# Minibinder replacements against an isochorismatase family protein

The target was an isochorismatase family protein from an Alphaproteobacteria bacterium.

Target sequence: MRAFFLGIDVNRASADPSLHFDPSSHHYHGSMHLDETAQNIAGFVAEIRPHTPIAWAMQNKDTRPGHEHDYSAEERAFHHVLPDENRDTFMSKTRMSPYPENREFFEDMKRQGYDTVVLAGFYASECIYWTMQDLVEAGFRVVVPTDLIAHMERSHPMHGFEDFMQDVYYNRVIFTDVQAAEYFLKCDEDQRNLPPARYTWDDMNSMYFGPGS

Starting binder sequence: MINEANLVGGLKFFFRLLESYFIENYDRLKEKHPEEEVLSREDIKEVFKKIFSLSPDEIIELARRLMKFLKEGGEEDGFVKFLVDIYEKLRS

Predicted starting complex, target first:
């Protein structure tokens, strides 16, 4: 049982302050915390790369009615992360989740014995939320390091709360910290047994998990 | 296999997203749900500040109440009624 990393839209469109603070930019919103999250992702990937397959999904156009947008090469450029063109897998998507347009990649990973995805990127209420739902439906366990996801202040309506609650309750989606996720990925042992939650409820004030099972 | 500790973590994640949803969609929701317009953006932030201070058992109970509202009114109406219900209980 093994895990791979999936980074969603870790690009200038999602996280670059030069596009977010420029009023003429399609991506103008004036928020800074997204850049910090991309830096966290870059640091995490640097640590796990020797141990873990790395995949990147990148939105190349928005086809939603009234929001149509073709992403330029500049907008799609990786932000802070340094991908490895020879070892990393690269996927395109036109929807929030990469799964429907890239099903063969995910099925190939399952055939290779990968049953766990460490999910990171942008945005928590959009592409990340829908990706976790698709991956669980496809039979993956999803691990979400909370410092590696962020949302923009413009949010998407929340859907499927009951299903989300069941997925979390039955450990199909696991929220953890970066240190626990890093340890999990560096270990060649049974990766379904993430380190027991060692945090008190107060330590879980953000998206961390409770006591270990 | 059930892990109640992960449930609380995931519920807090969801409530963070729900707070952002209400704040970002404030003007639209205020127009669509005039009955619930007594809430300011500051009232919404205060509701969620209280939610994040709750014990694990209280968070789980809150999620059960949210599911009840969603079954009665659908997603958006259920979320709005949930917010108003919590706000009224904080002020009574």
């Amino acid at each position: 049982m093994r895990a791979f990393f999936l980074g969603i839209d870790v690009n200038r469109a999602s996280a670059d302050p030069s596009l977010h603070f420029d009023p003429s930019s399609h991506h103008y919103h004036g928020s800074m915390h997204l850049d910090e999250t991309a830096q966290n992702i870059a640091g995490f990937v640097a640590e796990i790369r020797p141990h873990t397959p790395i995949a990147w999904a990148m939105q190349n156009k928005d086809t939603r009615p009234g929001h149509e947008h073709d992403y330029s090469a500049e907008e799609r450029a990786f932000h802070h992360v340094l991908p490895d063109e020879n070892r990393d897998t690269f996927m395109s998507k036109t929807r929030m989740s990469p799964y429907p347009e890239n099903r063969e990649f995910f099925e190939d990973m399952k055939r290779q014995g990968y049953d766990t995805v460490v999910l990171a990127g942008f945005y928590a209420s959009e592409c990340i939320y829908w990706t976790m739902q698709d991956l669980v439906e496809a039979g993956f366990r999803v691990v979400v390091p909370t410092d590696l996801i962020a949302h923009m202040e413009r949010s998407h309506p929340m859907h499927g709360f009951e299903d989300f609650m069941q997925d979390v309750y039955y450990n199909r989606v696991i929220f953890t910290d970066v240190q626990a996720a890093e340890y999990f990925l560096k270990c060649d042992e049974d990766q379904r047994n993430l380190p027991p939650a060692r945090y008190t409820w107060d330590d879980m004030n953000s998206m961390y998990f409770g006591p270990g099972s | 296999m059930i892990n109640e500790a992960n449930l609380v973590g995931g519920l807090k994640f969801f409530f963070r997203l729900l707070e952002s949803y209400f704040i970002e969609n404030y003007d639209r929701l205020k127009e669509k749900h005039p009955e619930e317009e007594v809430l300011s953006r500051e009232d919404i932030k205060e509701v969620f500040k209280k939610i994040f201070s709750l014990s694990p058992d209280e968070i789980i109970e809150l999620a059960r109440r949210l599911m009840k509202f969603l079954k009665e009114g659908g997603e958006e109406d259920g979320f709005v009624k949930f917010l108003v219900d919590i706000y009224e209980k904080l002020r009574s």

All complexes here were modeled, and every binding outcome is a prediction from those models rather than a measurement.

## The first helix and the contacts around target Phe161

The first mutant changed asparagine 6 and phenylalanine 13 to isoleucine: probably a large impairment relative to the parent, the best binder so far. Both sat in the first helix, where Asn6 had hydrogen-bonded to target Asn171 and the backbone of Val168, Val173 and Phe175, while Phe13 lay against target Ala124, Met132, Ile149, Phe164 and Phe175. Isoleucine offers neither side-chain hydrogen bonds nor a ring, so either replacement could have hurt. No reliable pose emerged.

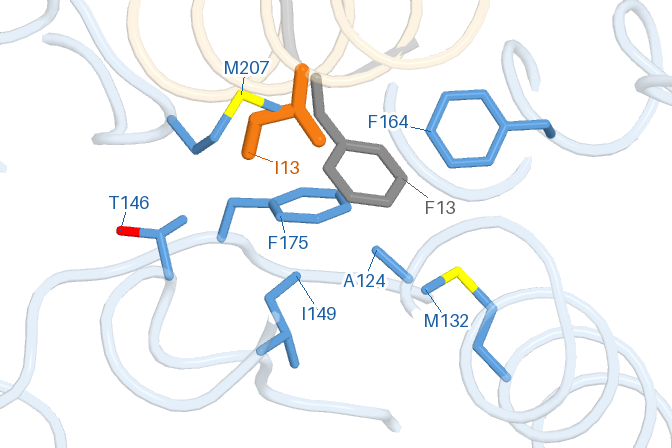
Phenylalanine 13 to isoleucine, overlaid on the parent's pose near target Met132, Ile149 and Phe175, with the old side chain gray, the new one orange and target residues blue. The close-ups each come from a single predicted structure, whose polar contacts are dashed; a bond that most other predictions lack is treated as absent in the text.

With glutamate 75 changed to phenylalanine, the binder was predicted to associate far less readily than the parent. From the fourth helix, Glu75 had hydrogen-bonded to target His159 and the Gly160 backbone. Losing those bonds was a likely cause, though the mutant's placement was uncertain.

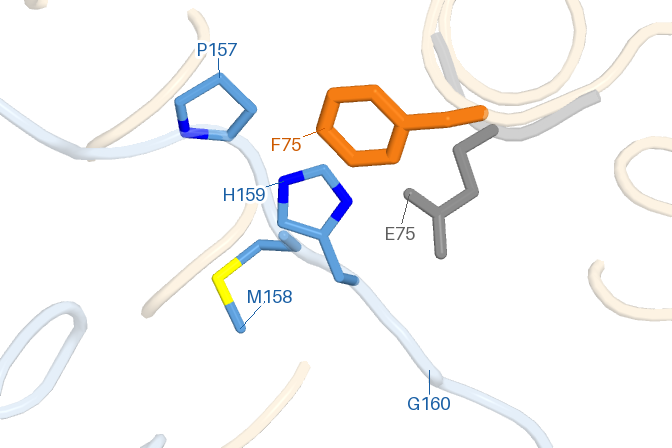
Glutamate 75 to phenylalanine, overlaid on the parent's pose beside target His159 and Gly160.

Changing asparagine 3 to glutamine, glutamate 4 to arginine and leucine 66 to asparagine left predicted binding about as it was. Position 3 only grazed the target, and position 4 made no lasting contact. Asn66, in the third helix, gave up leucine's contact with target Phe161, suggesting it was dispensable here. The binder shifted, with Lys71 replacing Met67 against target Glu162, and the parent was kept.

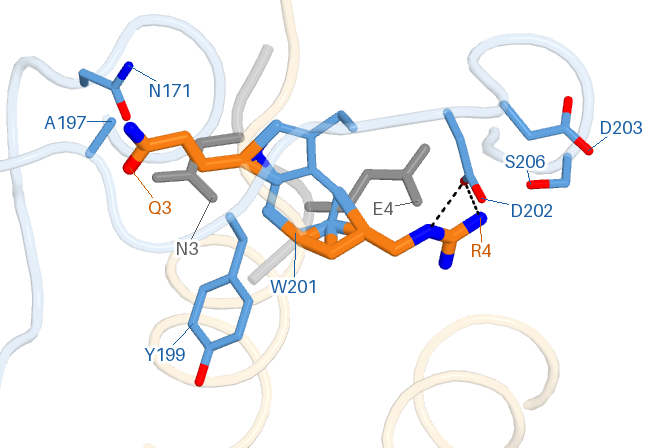
Asparagine 3 to glutamine and glutamate 4 to arginine near target Asn171 and Trp201, with the parent overlaid on the new pose.

Leucine 66 to isoleucine was a probable impairment, and gave no trustworthy pose. Since the asparagine mutant had managed without touching target Phe161 from here, lost packing seemed an incomplete explanation. Isoleucine's branching near the backbone may have suited the helix poorly.

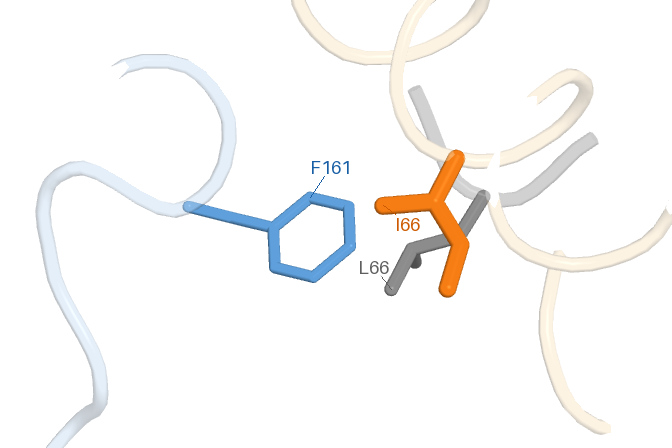
Leucine 66 to isoleucine, overlaid on the parent's pose beside target Phe161.

A mutant combining glycine 10 to aspartate, lysine 12 to arginine, leucine 54 to isoleucine and lysine 71 to arginine was expected to associate far less readily. Binder Lys12 and, faintly, Leu54 had touched target Trp201, and Lys71 had formed a salt bridge with target Glu162. Gly10 had skimmed target Phe164, Val168 and Phe175, an unwelcoming place for a charge. That made aspartate a suspect, but it was not tested alone and the complex was poorly defined.

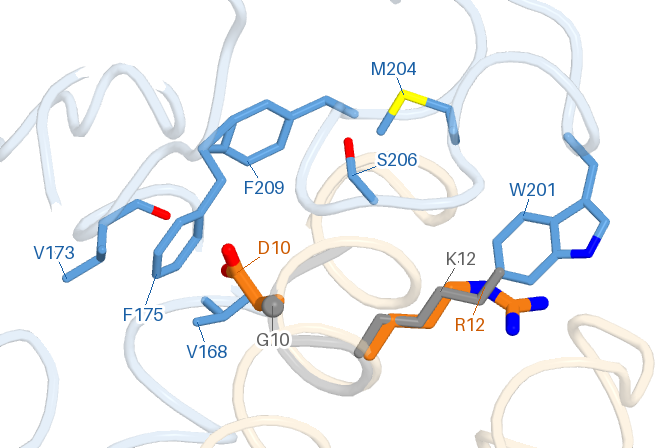
Glycine 10 to aspartate and lysine 12 to arginine, overlaid on the parent's pose near target Val168, Phe175 and Trp201.

Leucine 70 to alanine left computed binding roughly unchanged. The shorter side chain lost target Phe161, but the binder moved: Phe13 and Leu17 reached target Tyr129, and Glu75 hydrogen-bonded to the Phe161 backbone. These gains may have offset the loss. The parent stayed.

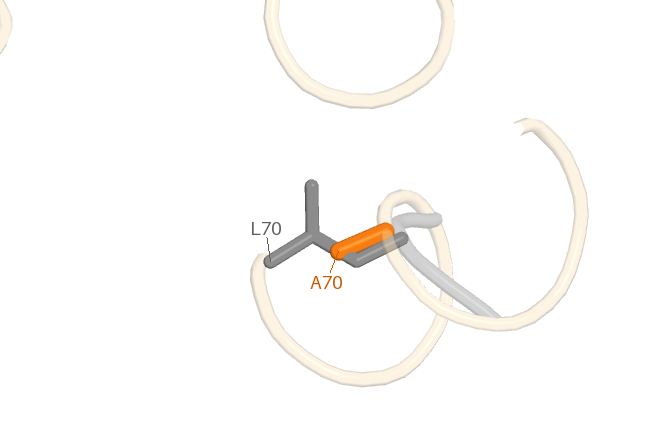
Leucine 70 to alanine, with the parent overlaid on the new pose.

Serine 55 to glycine, methionine 67 to isoleucine and glutamate 75 to aspartate together were a probable impairment. Binder Ser55, in a loop, had brushed target Trp201, and Met67 had rested on target Glu162. The shorter Asp75 might have fallen short of target His159 and Gly160, but no dependable pose showed this.

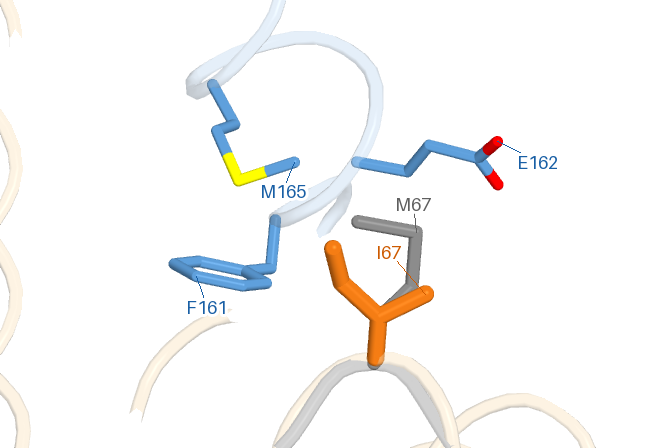
Methionine 67 to isoleucine, overlaid on the parent's pose near target Phe161, Glu162 and Met165.

With serine 20 changed to arginine, glutamate 75 to methionine and phenylalanine 79 to histidine, predicted association fell far below the parent's. Binder Ser20 had hydrogen-bonded to target His151, and Phe79 had covered target Met158. The mutant could not be placed reliably. Crowding at 20, lost hydrogen bonds at 75 and added polarity at 79 were all plausible causes.

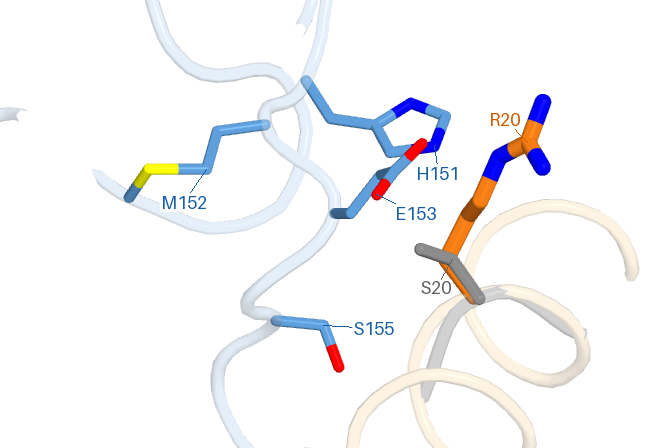
Serine 20 to arginine, overlaid on the parent's pose near target His151 and Glu153.

## The first helix along target Phe175 and Met158

Changing glycine 10 to methionine, phenylalanine 13 to valine, asparagine 25 to glutamine and serine 55 to valine greatly weakened predicted binding, leaving no credible pose. Binder Asn25 and Ser55 had made only glancing contacts, with target Ser155 and Trp201 respectively. The likelier trouble lay by target Phe164 and Phe175, where methionine added bulk and valine removed a ring.

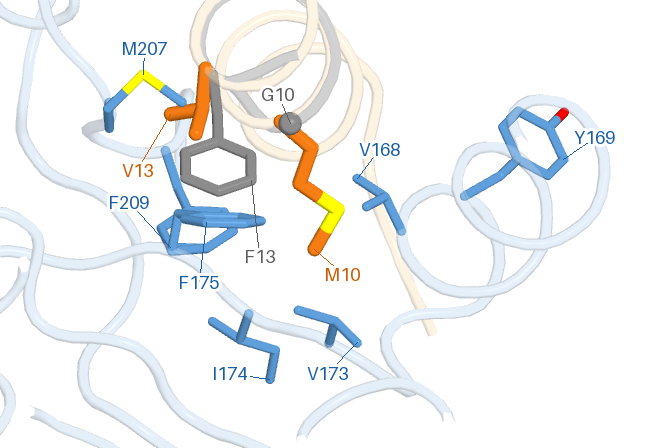
Phenylalanine 13 to valine and glycine 10 to methionine, overlaid on the parent's pose near target Val168 and Phe175.

Glycine 9 to alanine was a probable improvement, and this mutant became the parent. The pose shifted, exchanging a faint contact with target Met204 for one with Phe175. So light a touch explained little, but alanine favors helices more than glycine does and may have steadied this one.

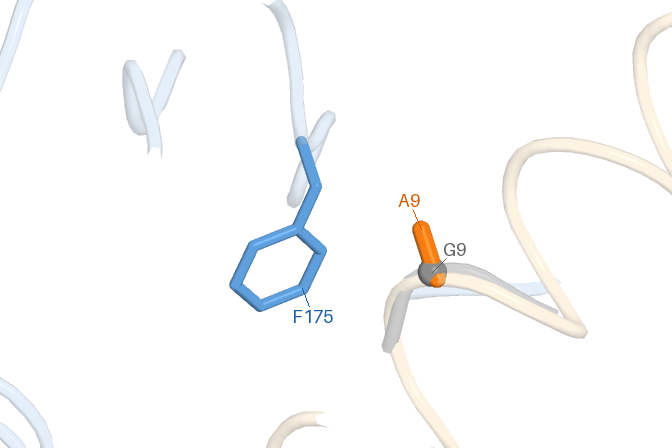
Glycine 9 to alanine beside target Phe175, with the parent overlaid on the new pose.

The mutant with leucine 11 to tyrosine, leucine 18 to phenylalanine, glutamate 24 to aspartate and lysine 71 to leucine was predicted to associate less readily. Tyr11 kept target Met165 but lost Phe161, while positions 18 and 71 lost light contacts with target Met158 and Glu162. Asp24 added target Glu153 alongside Arg154, bringing like charges together. As the binder shifted, Asn6 traded target Ile174 for Ala197 and Glu75 lost its bond to the Gly160 backbone, so no single cause stood out.

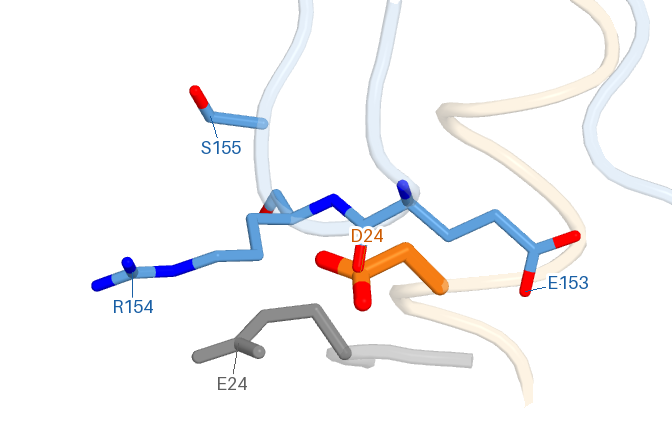
Glutamate 24 to aspartate beside target Glu153, Arg154 and Ser155.

Changing leucines 17 and 18 to phenylalanine and tyrosine 21 to isoleucine sharply weakened computed binding. All three had touched target Met158, with Leu17 also against target Ala124, Ser125 and His151, and Tyr21 against His156. The added rings may have crowded this patch, though the pose was too uncertain to tell.

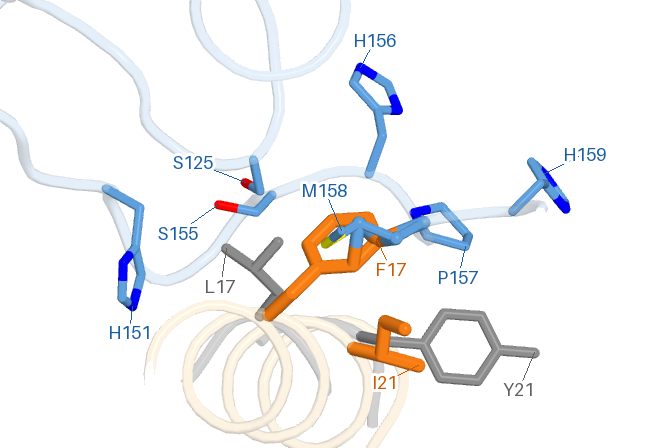
Leucine 17 to phenylalanine and tyrosine 21 to isoleucine near target His151, His156 and Met158.

## The interface edges at target His159, Trp201 and Tyr169

Leucine 66 to glutamine with glutamate 75 to aspartate was a probable impairment. Gln66 still lay against target Phe161, whereas Asp75 lost target His159 and the hydrogen bond to the Gly160 backbone. This suggested that position 75 needed glutamate's reach as well as its carboxylate.

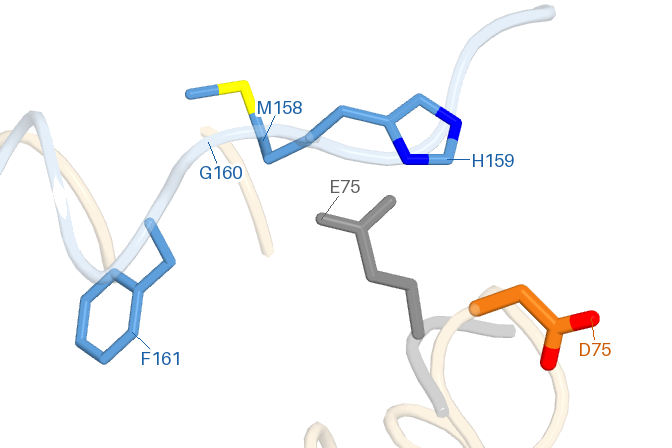
Glutamate 75 to aspartate near target His159 and Gly160.

With lysine 12 changed to leucine, phenylalanine 52 to aspartate and aspartate 57 to glutamate, the binder was expected to associate more readily. None of these positions had held a stable contact in the current parent. Leu12 now set its nonpolar side chain against target Tyr199 and Trp201, and Asp52, in the second helix, hydrogen-bonded to Trp201, whose ring NH suits a carboxylate. Binder Asn6 gained target Ala197, while Glu57 stayed clear. All three replacements were carried forward, their individual contributions unresolved.

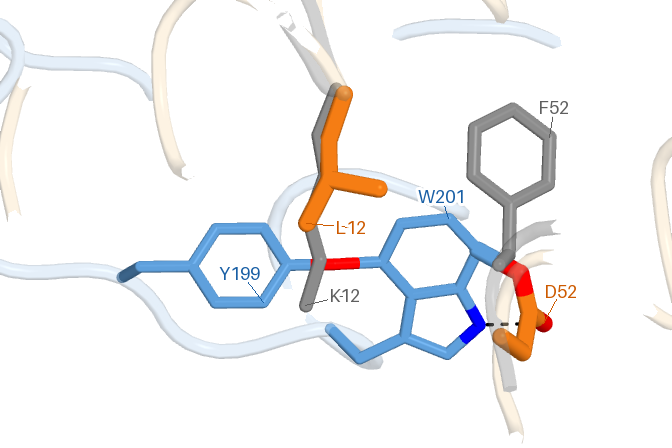
Lysine 12 to leucine and phenylalanine 52 to aspartate near target Tyr199 and Trp201, with the parent overlaid on the new pose.

Isoleucine 2 to valine with alanine 63 to glycine strengthened predicted binding, and both were kept. Val2, in the opening loop, settled on target Tyr169, while Gly63 loosened alanine's contact with target Phe161. Binder Leu7 and Ala9 gained packing on target Met165 and Phe175, and Lys71 regained its salt bridge to Glu162, although Asn3 and Asn6 lost hydrogen bonds to target Asn171. The smaller residues perhaps let the helices seat better.

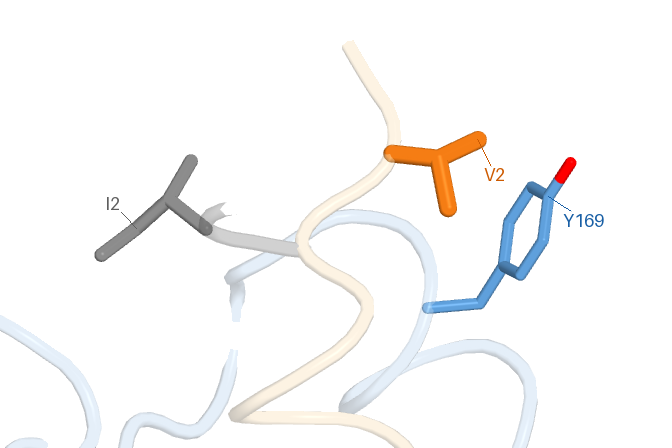
Isoleucine 2 to valine beside target Tyr169, with the parent overlaid on the new pose.

## The patch between target Tyr129 and His156

Leucine 17 to methionine, asparagine 25 to aspartate, valine 38 to isoleucine and aspartate 85 to glutamate together were a probable improvement, giving a new parent. Flexible Met17 kept target Ser125 and Met158, traded Ala124 and His151 for Tyr129, and hydrogen-bonded through its backbone to His156. Asp25 turned a light touch on target Ser155 into a hydrogen bond. Nearby, binder Leu18 gained target Met158 and Ser20 bonded to His156, while Ser20 lost His151 and Tyr21 lost Pro157. Positions 38 and 85 stayed off the target, making 17 and 25 the likelier contributors.

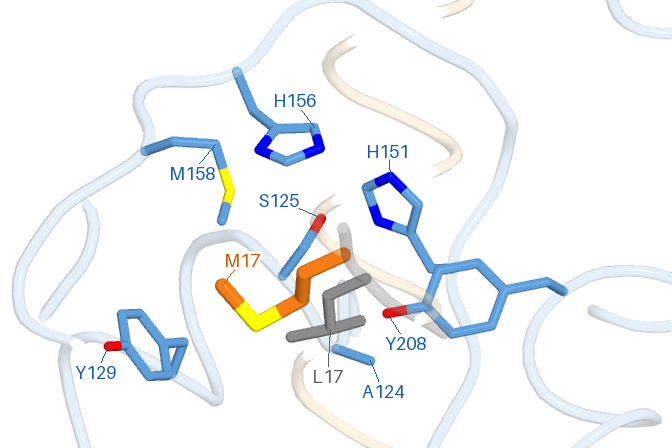
Leucine 17 to methionine among target Ser125, Tyr129, His156 and Met158.

With methionine 17 changed to phenylalanine, the binder was predicted to associate less readily, so methionine stayed. The ring added target Ala124 and Tyr208, but the backbone hydrogen bond to target His156 disappeared. A rigid ring may have held the helix away from that loop despite touching more of the target.

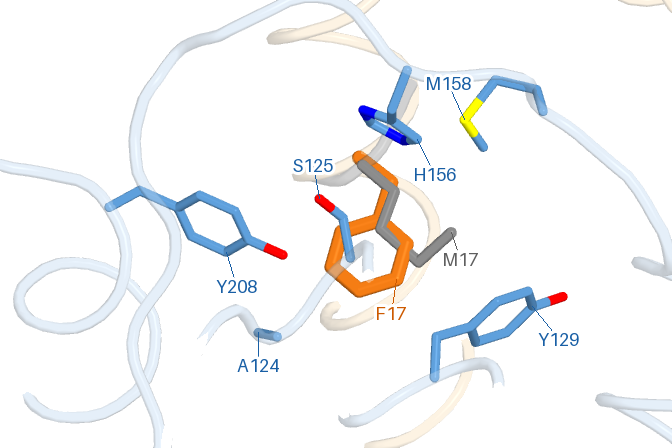
Methionine 17 to phenylalanine among target Ala124, Tyr129, His156 and Tyr208.

## What the target wants from a binder

The best design carried Val2, Ala9, Leu12, Met17, Asp25, Ile38, Asp52, Glu57, Gly63 and Glu85. It had a confidently modeled interface and far better predicted binding than the starting binder.

Final binder sequence: MVNEANLVAGLLFFFRMLESYFIEDYDRLKEKHPEEEILSREDIKEVFKKIDSLSPEEIIELGRRLMKFLKEGGEEDGFVKFLVEIYEKLRS

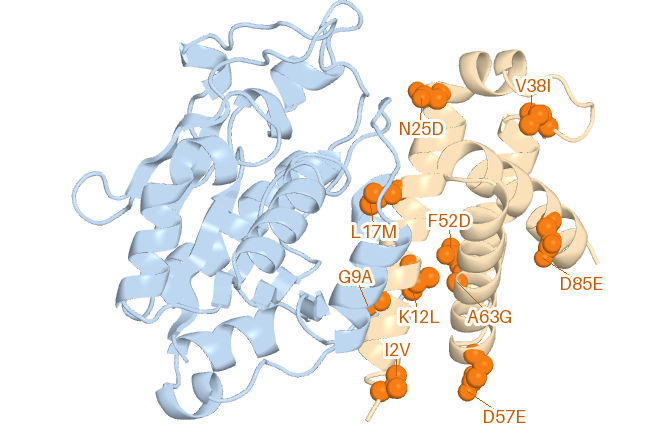
The whole final complex, with the target pale blue, the binder pale orange and side chains differing from the start as orange spheres.

The predictions favored a first helix with a largely nonpolar face: Phe13 among target Tyr129, Met132, Phe164 and Phe175, Leu11 and Phe14 on target Phe161, and Leu12 on target Tyr199 and Trp201. They favored small residues at binder positions 9 and 10, and flexible methionine at 17. Asp52's bond to target Trp201 did not persist in the final model.

Polar contacts flanked this face, with binder Asn6 reaching the target backbone around Val173, Ser20 and Asp25 meeting the target's Glu153–His156 loop, Lys71 pairing with target Glu162, and Glu75 bonding to the Gly160 backbone. Binder positions 66 and 70 could each give up their contact with target Phe161.

The predictions argued against phenylalanine at 17, isoleucine at 66 and every replacement tried at 75. Shrinking Phe13, replacing Asn6 and enlarging Gly10 also looked risky, though those were tested only in combinations.